Supplementary Note: Mutations in a Minibinder Against a Plant DM2 Domain-Containing Protein

The target was a DM2 domain-containing protein from Mesangiospermae, possibly one domain of the full protein. The binder was an 84-residue minibinder. All effects described here come from computer-predicted structures judged at the modelled interface, not from measurements.

Target sequence: AASNSPAAAAPKKRAATGLTKPRPVSPALQAGGGAAEIPRTEALKRLWAYIKQHNLQDPADKKVIVCDDKLKVLFGQERVGFLEVAKLLNPHFVK
Starting binder sequence: QTAYDVLDKMSDEDREAFLMVTAVMQDYAEDLDKPAAKREFRRLAKSFKGISKSEMKLLLDKHIKVTNAEFLRPGANLMLEVLQ

Structure prediction before any mutation:
């Protein structure tokens, strides 16, 4: 068996300082997933599922997400570019 | 062809996969030399069905530009390297 945490980084490799490591998240993000600590990739996957479920993409301009009340709390804006989502989500992961 | 033309034509599944790429680029920005980084990018590359390397480059270049995140460039280059 690989015995001990390989490089303690078993958390580090999965949790190599960030994305795969569960991290405390803001209340707005918890509302989408129900968990107080979430990996960045999981949070973004859940966010995308939420966006699709609620038809939040502007049908005339697929690069734009039109925020509902929950996403306005999360992003602080009414419209968010698809290519900006991961950056705008970043502040919701507490160090 | 623009990054937005590519984005407009992508499936929802490929759009999700692209979001995962941006998230992994963020997470591994300081750890690109670790084996886990390349493994994650390869896994993501396999999940794409309808995107070429040139299309991915358009998306990644635009993502970096609109986010002003040049620190993500090395990860974007790695993603392009592993994409077939």
């Amino acid at each position: 068996a690989a015995s001990n945490s390989p490089a303690a980084a078993a958390p580090k490799k999965r949790a190599a300082t960030g994305l795969t490591k569960p991290r405390p998240v803001s209340p707005a993000l918890q509302a989408g997933g129900g968990a107080a600590e979430i990996p960045r990739t999981e949070a973004l996957k859940r966010l995308w599922a939420y966006i699709k479920q609620h038809n939040l993409q502007d049908p005339a301009d697929k690069k734009v997400i039109v925020c509902d009340d929950k996403l306005k709390v999360l992003f602080g804006q009414e419209r968010v570019g698809f290519l900006e989502v991961a950056k705008l989500l970043n502040p919701h992961f507490v160090k | 062809q623009t990054a937005y033309d590519v984005l407009d034509k992508m499936s929802d599944e490929d759009r999700e996969a692209f979001l995962m790429v941006t998230a992994v680029m963020q997470d591994y920005a300081e750890d690109l030399d670790k084996p886990a980084a390349k493994r994650e990018f390869r896994r993501l590359a396999k999940s794409f069905k309808g995107i070429s390397k040139s299309e991915m480059k358009l998306l990644l270049d635009k993502h970096i530009k609109v986010t002003n995140a040049e620190f993500l460039r090395p990860g974007a280059n790695l993603m392009l390297e592993v994409l077939q």

The target site combined a nonpolar surface, formed by L44, W48, F82, L83 and V85, with many basic residues, including R23, R40, K45, K52, K62, K63 and K87. In the starting model, binder helix 2 crossed much of this site. Its L19 sat against target L44, W48 and F82, its R15 lay on W48 and F82 but close to the like-charged K62, and its D27 paired with R40. Binder helix 1 placed Y4 and L7 near K63, F82 and L83. Binder helix 4 set V66 against L83 and T67 against K87.

Round 1. The mutations E16K (helix 2) and D33W (a loop) were made together in the starting design. The pair was expected to enhance affinity, and both were carried forward. Binder residue 16 stayed on target W48 as glutamate or lysine, whereas residue 33, previously without a steady contact, now lay on target G18. The broader, nonpolar tryptophan may have helped, but the pair was never separated.

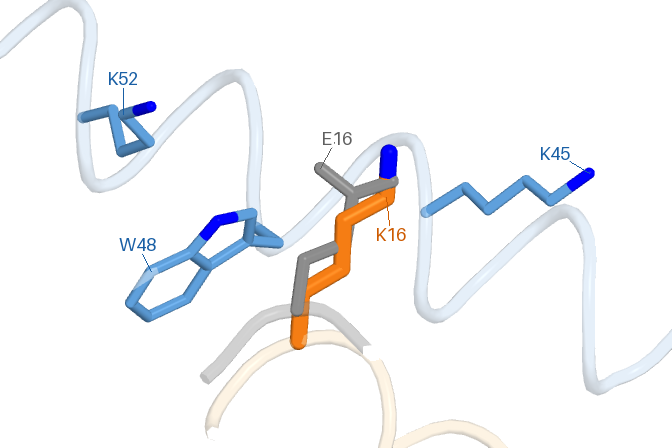
Close-up of E16K, with the old side chain in gray, the new one in orange and target residues K45, W48 and K52 in blue. These views use one predicted model apiece and draw its polar contacts as dashes; the text follows the consensus of the predictions, so the two can differ.

Round 2. E30A (helix 2) and A37I (helix 3) were added to the best design so far. Together they were expected to reduce affinity, so neither was kept. Binder E30 had formed salt bridges with target R23 and R40, which alanine could not replace. Residue 37 also lost its contact with target L19. The missing negative charge is a likely contributor, though the two mutations were not tested apart.

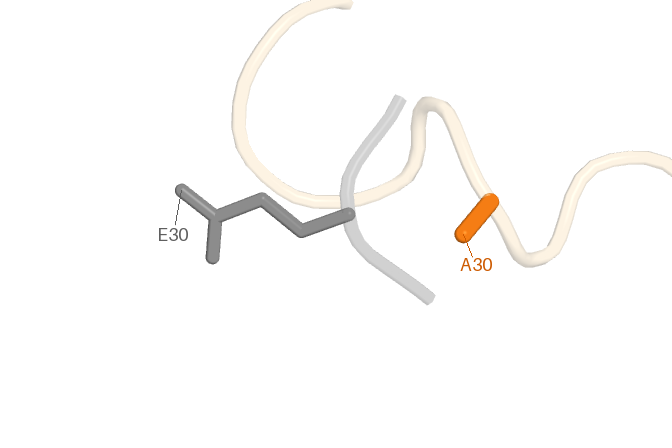
Close-up of E30A, with the old binder laid onto the new pose and no target residue close enough to be drawn.

Round 3. M20H and D27I, both in helix 2, were tried together on the best design so far. A large reduction in affinity was predicted, and the pair was dropped. Binder M20 had rested on target K45, while D27 had paired with R23 and R40. The new model gave no reliable placement, so its contacts cannot be read. Loss of the acid facing two arginines may have contributed.

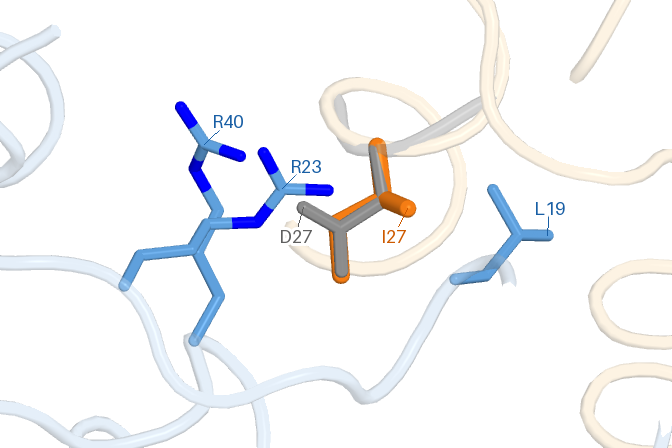
Close-up of D27I, with the variant laid onto the earlier design's pose and target residues L19, R23 and R40 drawn.

Round 4. Two more helix 2 mutations, R15I and Q26L, entered the best design so far as a pair. Predicted affinity was essentially unchanged, and the best design stayed as it was. Binder I15 still covered target W48 and F82, and L26 kept R40 and N90 while adding A86. Elsewhere, binder L7 lost F82. These mixed changes may have offset one another.

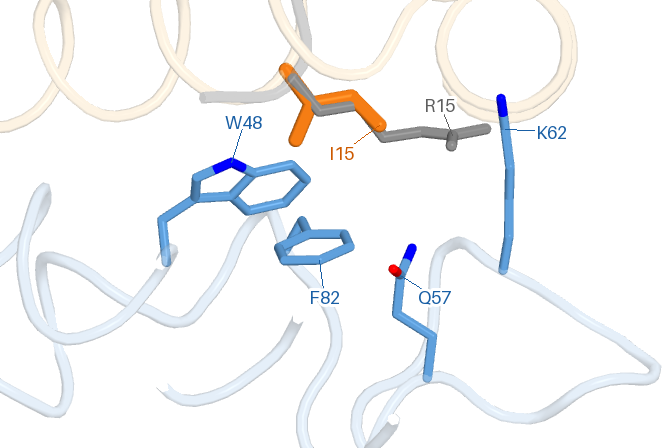
Close-up of R15I, with target residues W48, Q57, K62 and F82 drawn.

Round 5. E40D shortened an acidic side chain in helix 3 of the best design so far. It was expected to reduce affinity and was not kept. Binder E40 had made only slight contact with target T20, whereas D40 hydrogen-bonded to T17 and to the backbone of L19. Meanwhile, binder E30 lost its salt bridges with R23 and R40, and D31 lost its own with R23. Those lost charge pairs may have outweighed the local gains.

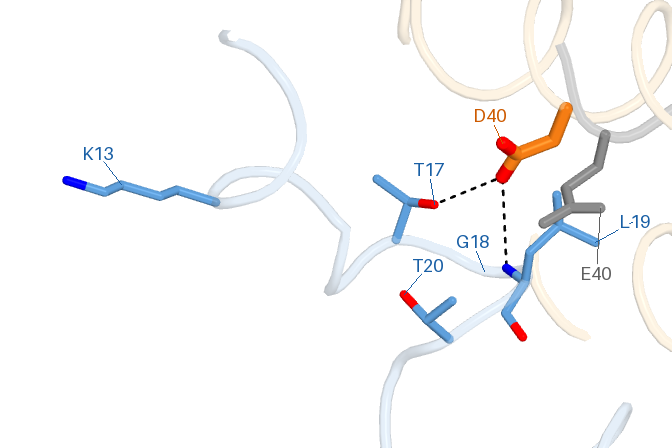
Close-up of E40D, with target residues K13, T17, G18, L19 and T20 drawn.

Round 6. V66H replaced a nonpolar residue in helix 4 of the best design so far. Affinity was expected to fall sharply, and the mutation was rejected. Both valine and histidine touched target L83, so contact alone does not explain the result. Histidine's polarity may have suited this nonpolar neighbor poorly. Binder E30 also lost its salt bridges with R23 and R40.

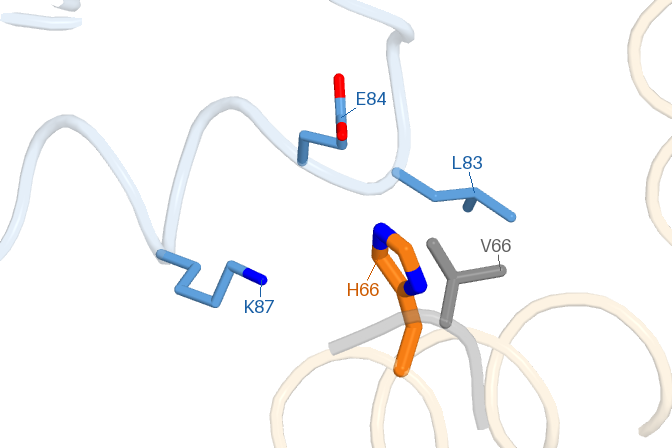
Close-up of V66H, with target residues L83, E84 and K87 drawn.

Round 7. R15M was made alone in helix 2 of the best design so far. It was expected to enhance affinity and was carried forward beside E16K and D33W. Binder R15 had covered target W48 and F82; M15 kept both and also reached K62. Methionine removed a positive charge from a basic area while retaining a long nonpolar side chain, a combination that may have favored it over both arginine and the shorter isoleucine.

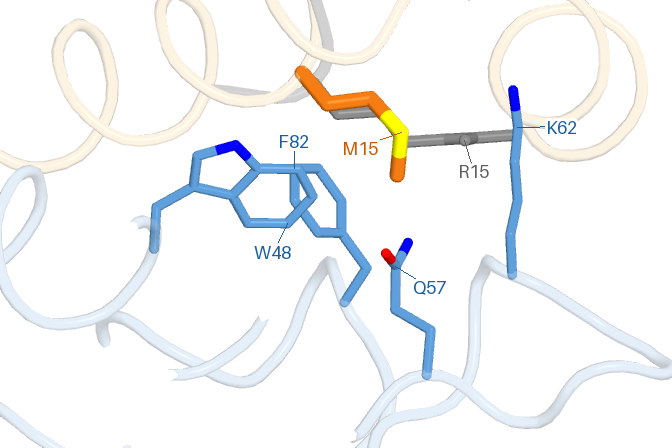
Close-up of R15M, with target residues W48, Q57, K62 and F82 drawn.

Round 8. M20Q put a polar side chain into helix 2 of the best design so far. Little change in affinity was predicted, and M20 was retained. The methionine had only grazed target T41; glutamine rested on it and hydrogen-bonded to its backbone. The new polar contact may simply have compensated for the lost nonpolar side chain.

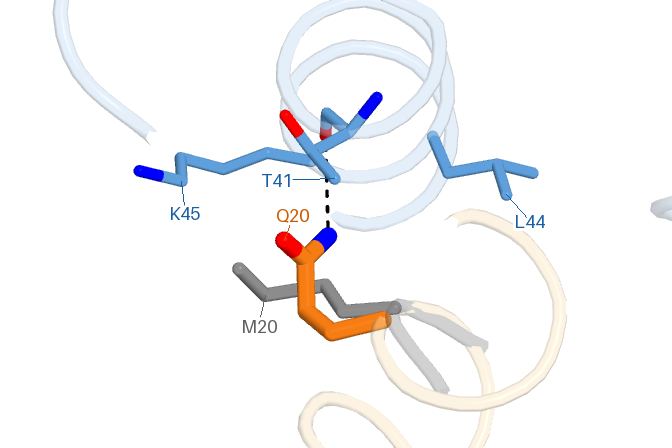
Close-up of M20Q, with target residues T41, L44 and K45 drawn.

Round 9. D8E (helix 1) and M15E (helix 2) were combined in the best design so far. The pair was expected to reduce affinity and went no further. Binder E15 gained salt bridges with target K52 and K62 and a hydrogen bond to Q57. E8, however, lost the K63 salt bridge made by D8 and the backbone hydrogen bond to K62. Binder L19 also left L44. The new charge pairs may not have repaid these losses, but the two mutations' effects cannot be divided.

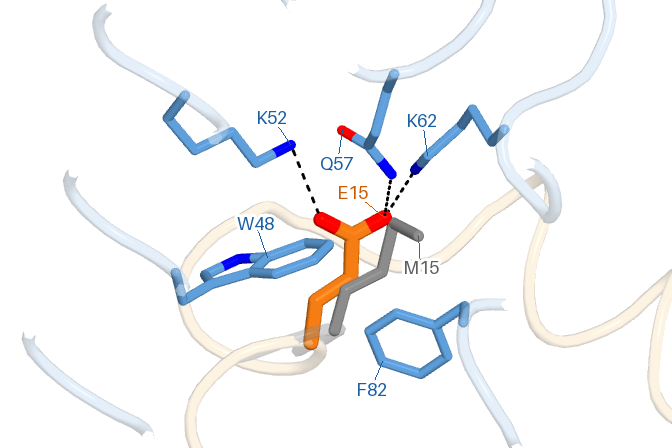
Close-up of M15E, with target residues W48, K52, Q57, K62 and F82 drawn.

Round 10. D12E lengthened an acid in helix 2 of the best design so far. Predicted affinity barely moved, so D12 remained. Either acid lay against target W48 and K52 and formed a salt bridge with K52; glutamate added a hydrogen bond to Q57. Keeping the same negative charge probably explains the similar result.

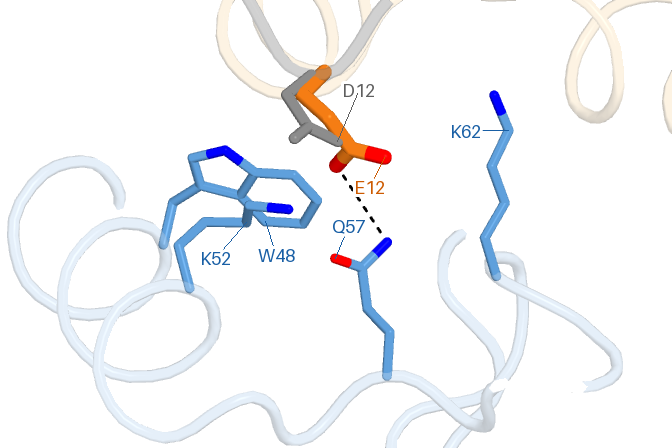
Close-up of D12E, with target residues W48, K52, Q57 and K62 drawn.

Round 11. Q26M (helix 2) and E40R (helix 3) were introduced together into the best design so far. They were expected to reduce affinity, and neither was retained. Binder M26 kept target R40 and N90 and added A86, while R40 of the binder made less contact with target T20 than E40 had. Reversing the charge at position 40, near a basic stretch of the target, may have hurt, but the pair does not isolate it.

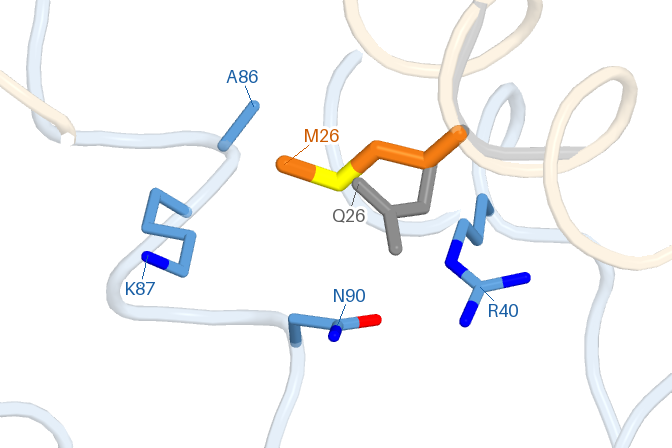
Close-up of Q26M, with target residues R40, A86, K87 and N90 drawn.

Round 12. L19N and T22M changed two helix 2 residues in the best design so far. The combination was expected to reduce affinity and was discarded. Binder L19 had covered target L44, W48, F82 and V85; N19 kept only F82. M22 gained F82 and L83, where T22 had only brushed A86. Exchanging a nonpolar residue for polar asparagine in this nonpolar patch was probably unfavorable, although T22M may have contributed.

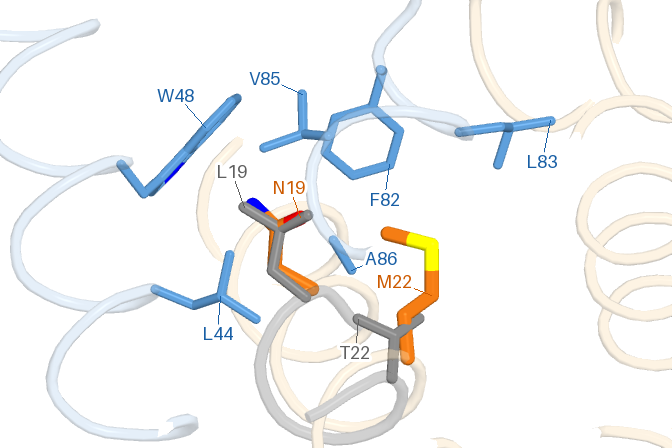
Close-up of L19N and T22M, with target residues L44, W48, F82, L83, V85 and A86 drawn.

Round 13. D31E lengthened another helix 2 acid in the best design so far. Affinity was expected to stay about the same, and D31 was kept. Aspartate had paired with target R23, whereas glutamate paired with K21. One basic partner replaced another, which may be why little changed.

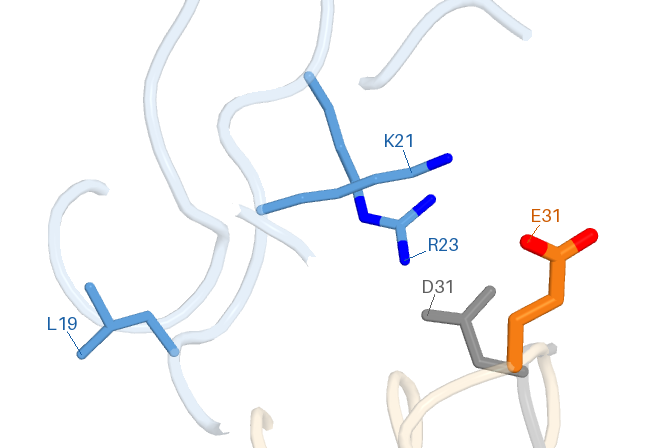
Close-up of D31E, with target residues L19, K21 and R23 drawn.

Round 14. D27L (helix 2) and V66M (helix 4) were paired in the best design so far. The result was an expected reduction in affinity, and both were dropped. Binder L27 still touched target R40 and added L19, but could not form D27's salt bridges with R23 and R40. M66 kept L83 and added E84. The lost charge at position 27 is a plausible cause, not an isolated one.

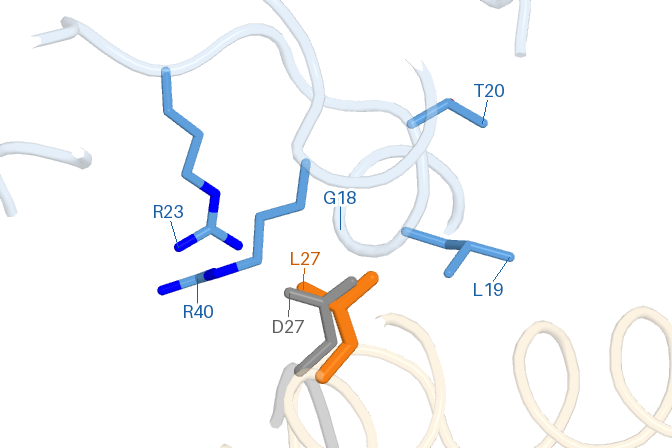
Close-up of D27L, with target residues G18, L19, T20, R23 and R40 drawn.

Round 15. L59I altered the shape of a nonpolar side chain in helix 4 of the best design so far. Its predicted effect on affinity was negligible, and L59 stayed. Both versions only skimmed target L83, consistent with a minor role for this position.

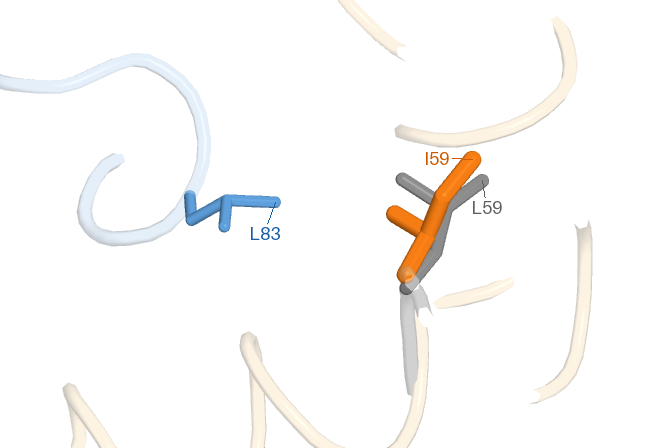
Close-up of L59I, with target residue L83 drawn.

Round 16. Y28L removed an aromatic side chain from helix 2 of the best design so far. Affinity was predicted to remain much the same, and Y28 was retained. Neither tyrosine nor leucine held a steady target contact, so a small effect is unsurprising.

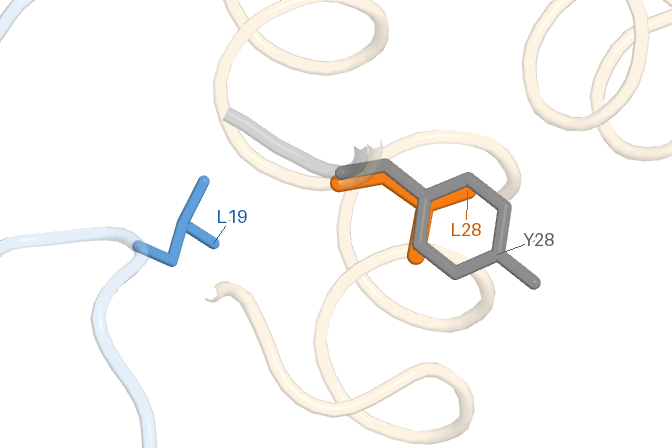
Close-up of Y28L, with target residue L19 drawn.

Round 17. A23V (helix 2) and V66P (helix 4) were tested as a pair in the best design so far. They were expected to reduce affinity and were not kept. Binder V23 held target T41 and L44 but lost R40, while P66 lost V66's contact with L83. That missing nonpolar contact may have mattered, but the blame cannot be assigned to one mutation.

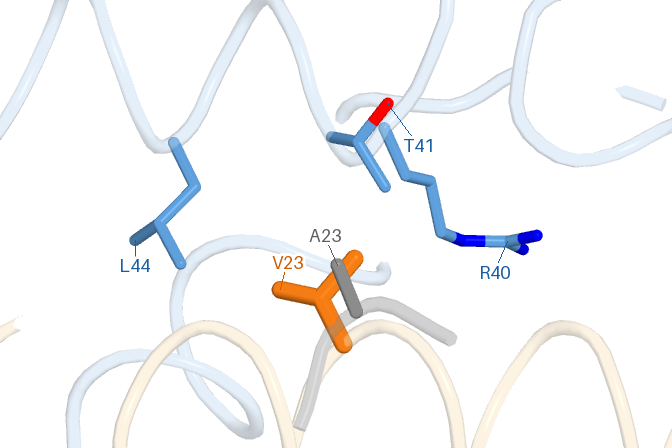
Close-up of A23V, with target residues R40, T41 and L44 drawn.

Round 18. M10E placed an acid in a loop of the best design so far. A large reduction in affinity was expected, and M10 was kept. The binder shifted in the model, and residue 10 lost its backbone hydrogen bond to target K62. Binder D8 and D12 also lost contacts with K63 and K52. The contacts show what was lost, but not why this mutation caused the shift.

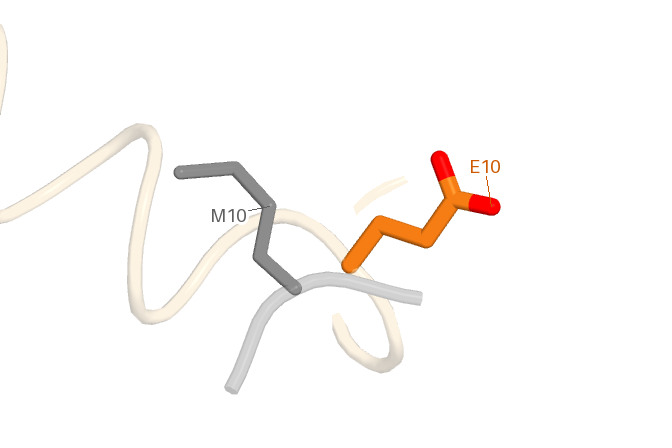
Close-up of M10E, with the old binder laid onto the new pose and no target residue close enough to be drawn.

Round 19. A23W introduced a large aromatic side chain into helix 2 of the best design so far. It was expected to reduce affinity and was set aside. Binder A23 had fitted against target R40, T41 and L44. W23 lost T41 but reached A86, L89, N90 and F93, and hydrogen-bonded to the backbone of R40. Its bulk may have disturbed the fit elsewhere: binder D8, D12 and F18 each lost a contact.

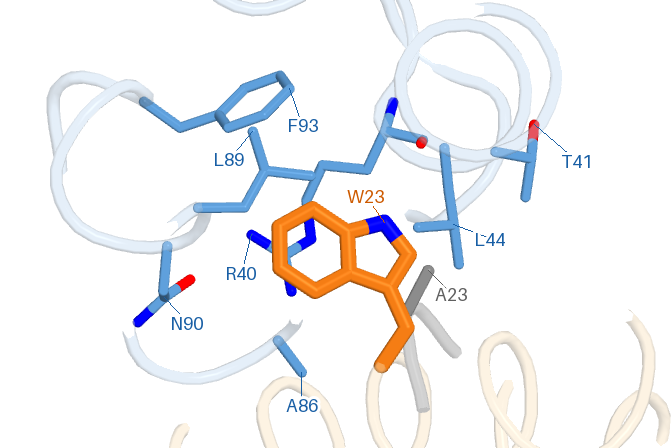
Close-up of A23W, with target residues R40, T41, L44, A86, L89, N90 and F93 drawn.

The overall best design was therefore the one from round 7, carrying E16K, D33W and R15M. Its affinity was predicted to be far higher than that of the starting design.

Final binder sequence: QTAYDVLDKMSDEDMKAFLMVTAVMQDYAEDLWKPAAKREFRRLAKSFKGISKSEMKLLLDKHIKVTNAEFLRPGANLMLEVLQ

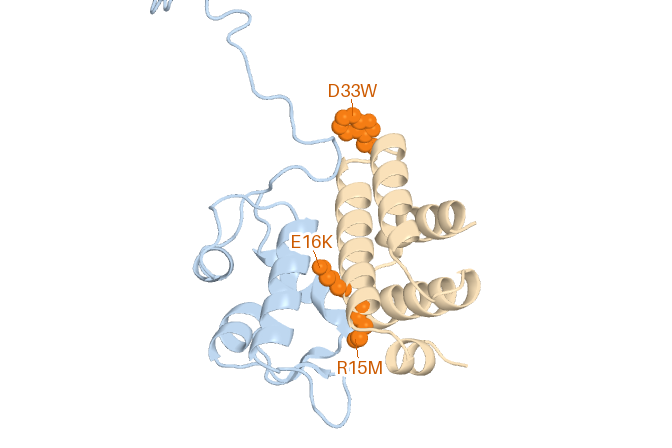
The whole final complex, with the target in pale blue, the binder in pale orange and the side chains that differ from the start as orange spheres.

What this target wants from a binder

The predictions favored a nonpolar center with acids around it. Binder L7, M15, F18 and L19 covered target W48, F82 and L83, with L19 also reaching L44 and V85. Position 15 favored a long, uncharged, nonpolar side chain: methionine outperformed arginine, while isoleucine, tested with Q26L, brought no clear gain. Position 66 favored valine against target L83. Histidine alone was strongly unfavorable there; methionine and proline appeared only in unfavorable pairs.

Around this center, the basic target residues favored acids on the binder: D8 for K63, D12 for K52, D27 and E30 for R23 and R40, and D31 for R23. Aspartate and glutamate were about equally acceptable at positions 12 and 31. Removing the acid at 27 or 30 accompanied worse predictions, but always alongside another mutation. At position 40, glutamate was favored over aspartate.

More contact was not always better. Position 23 favored small alanine over bulky tryptophan, and new charge pairs at position 15 did not rescue the round that contained them. The predictions also advised against an acid at position 10, and gave reason for caution about polar residues at position 19. Lysine at 16 and tryptophan at 33 are worth keeping together, since their separate contributions remain unknown.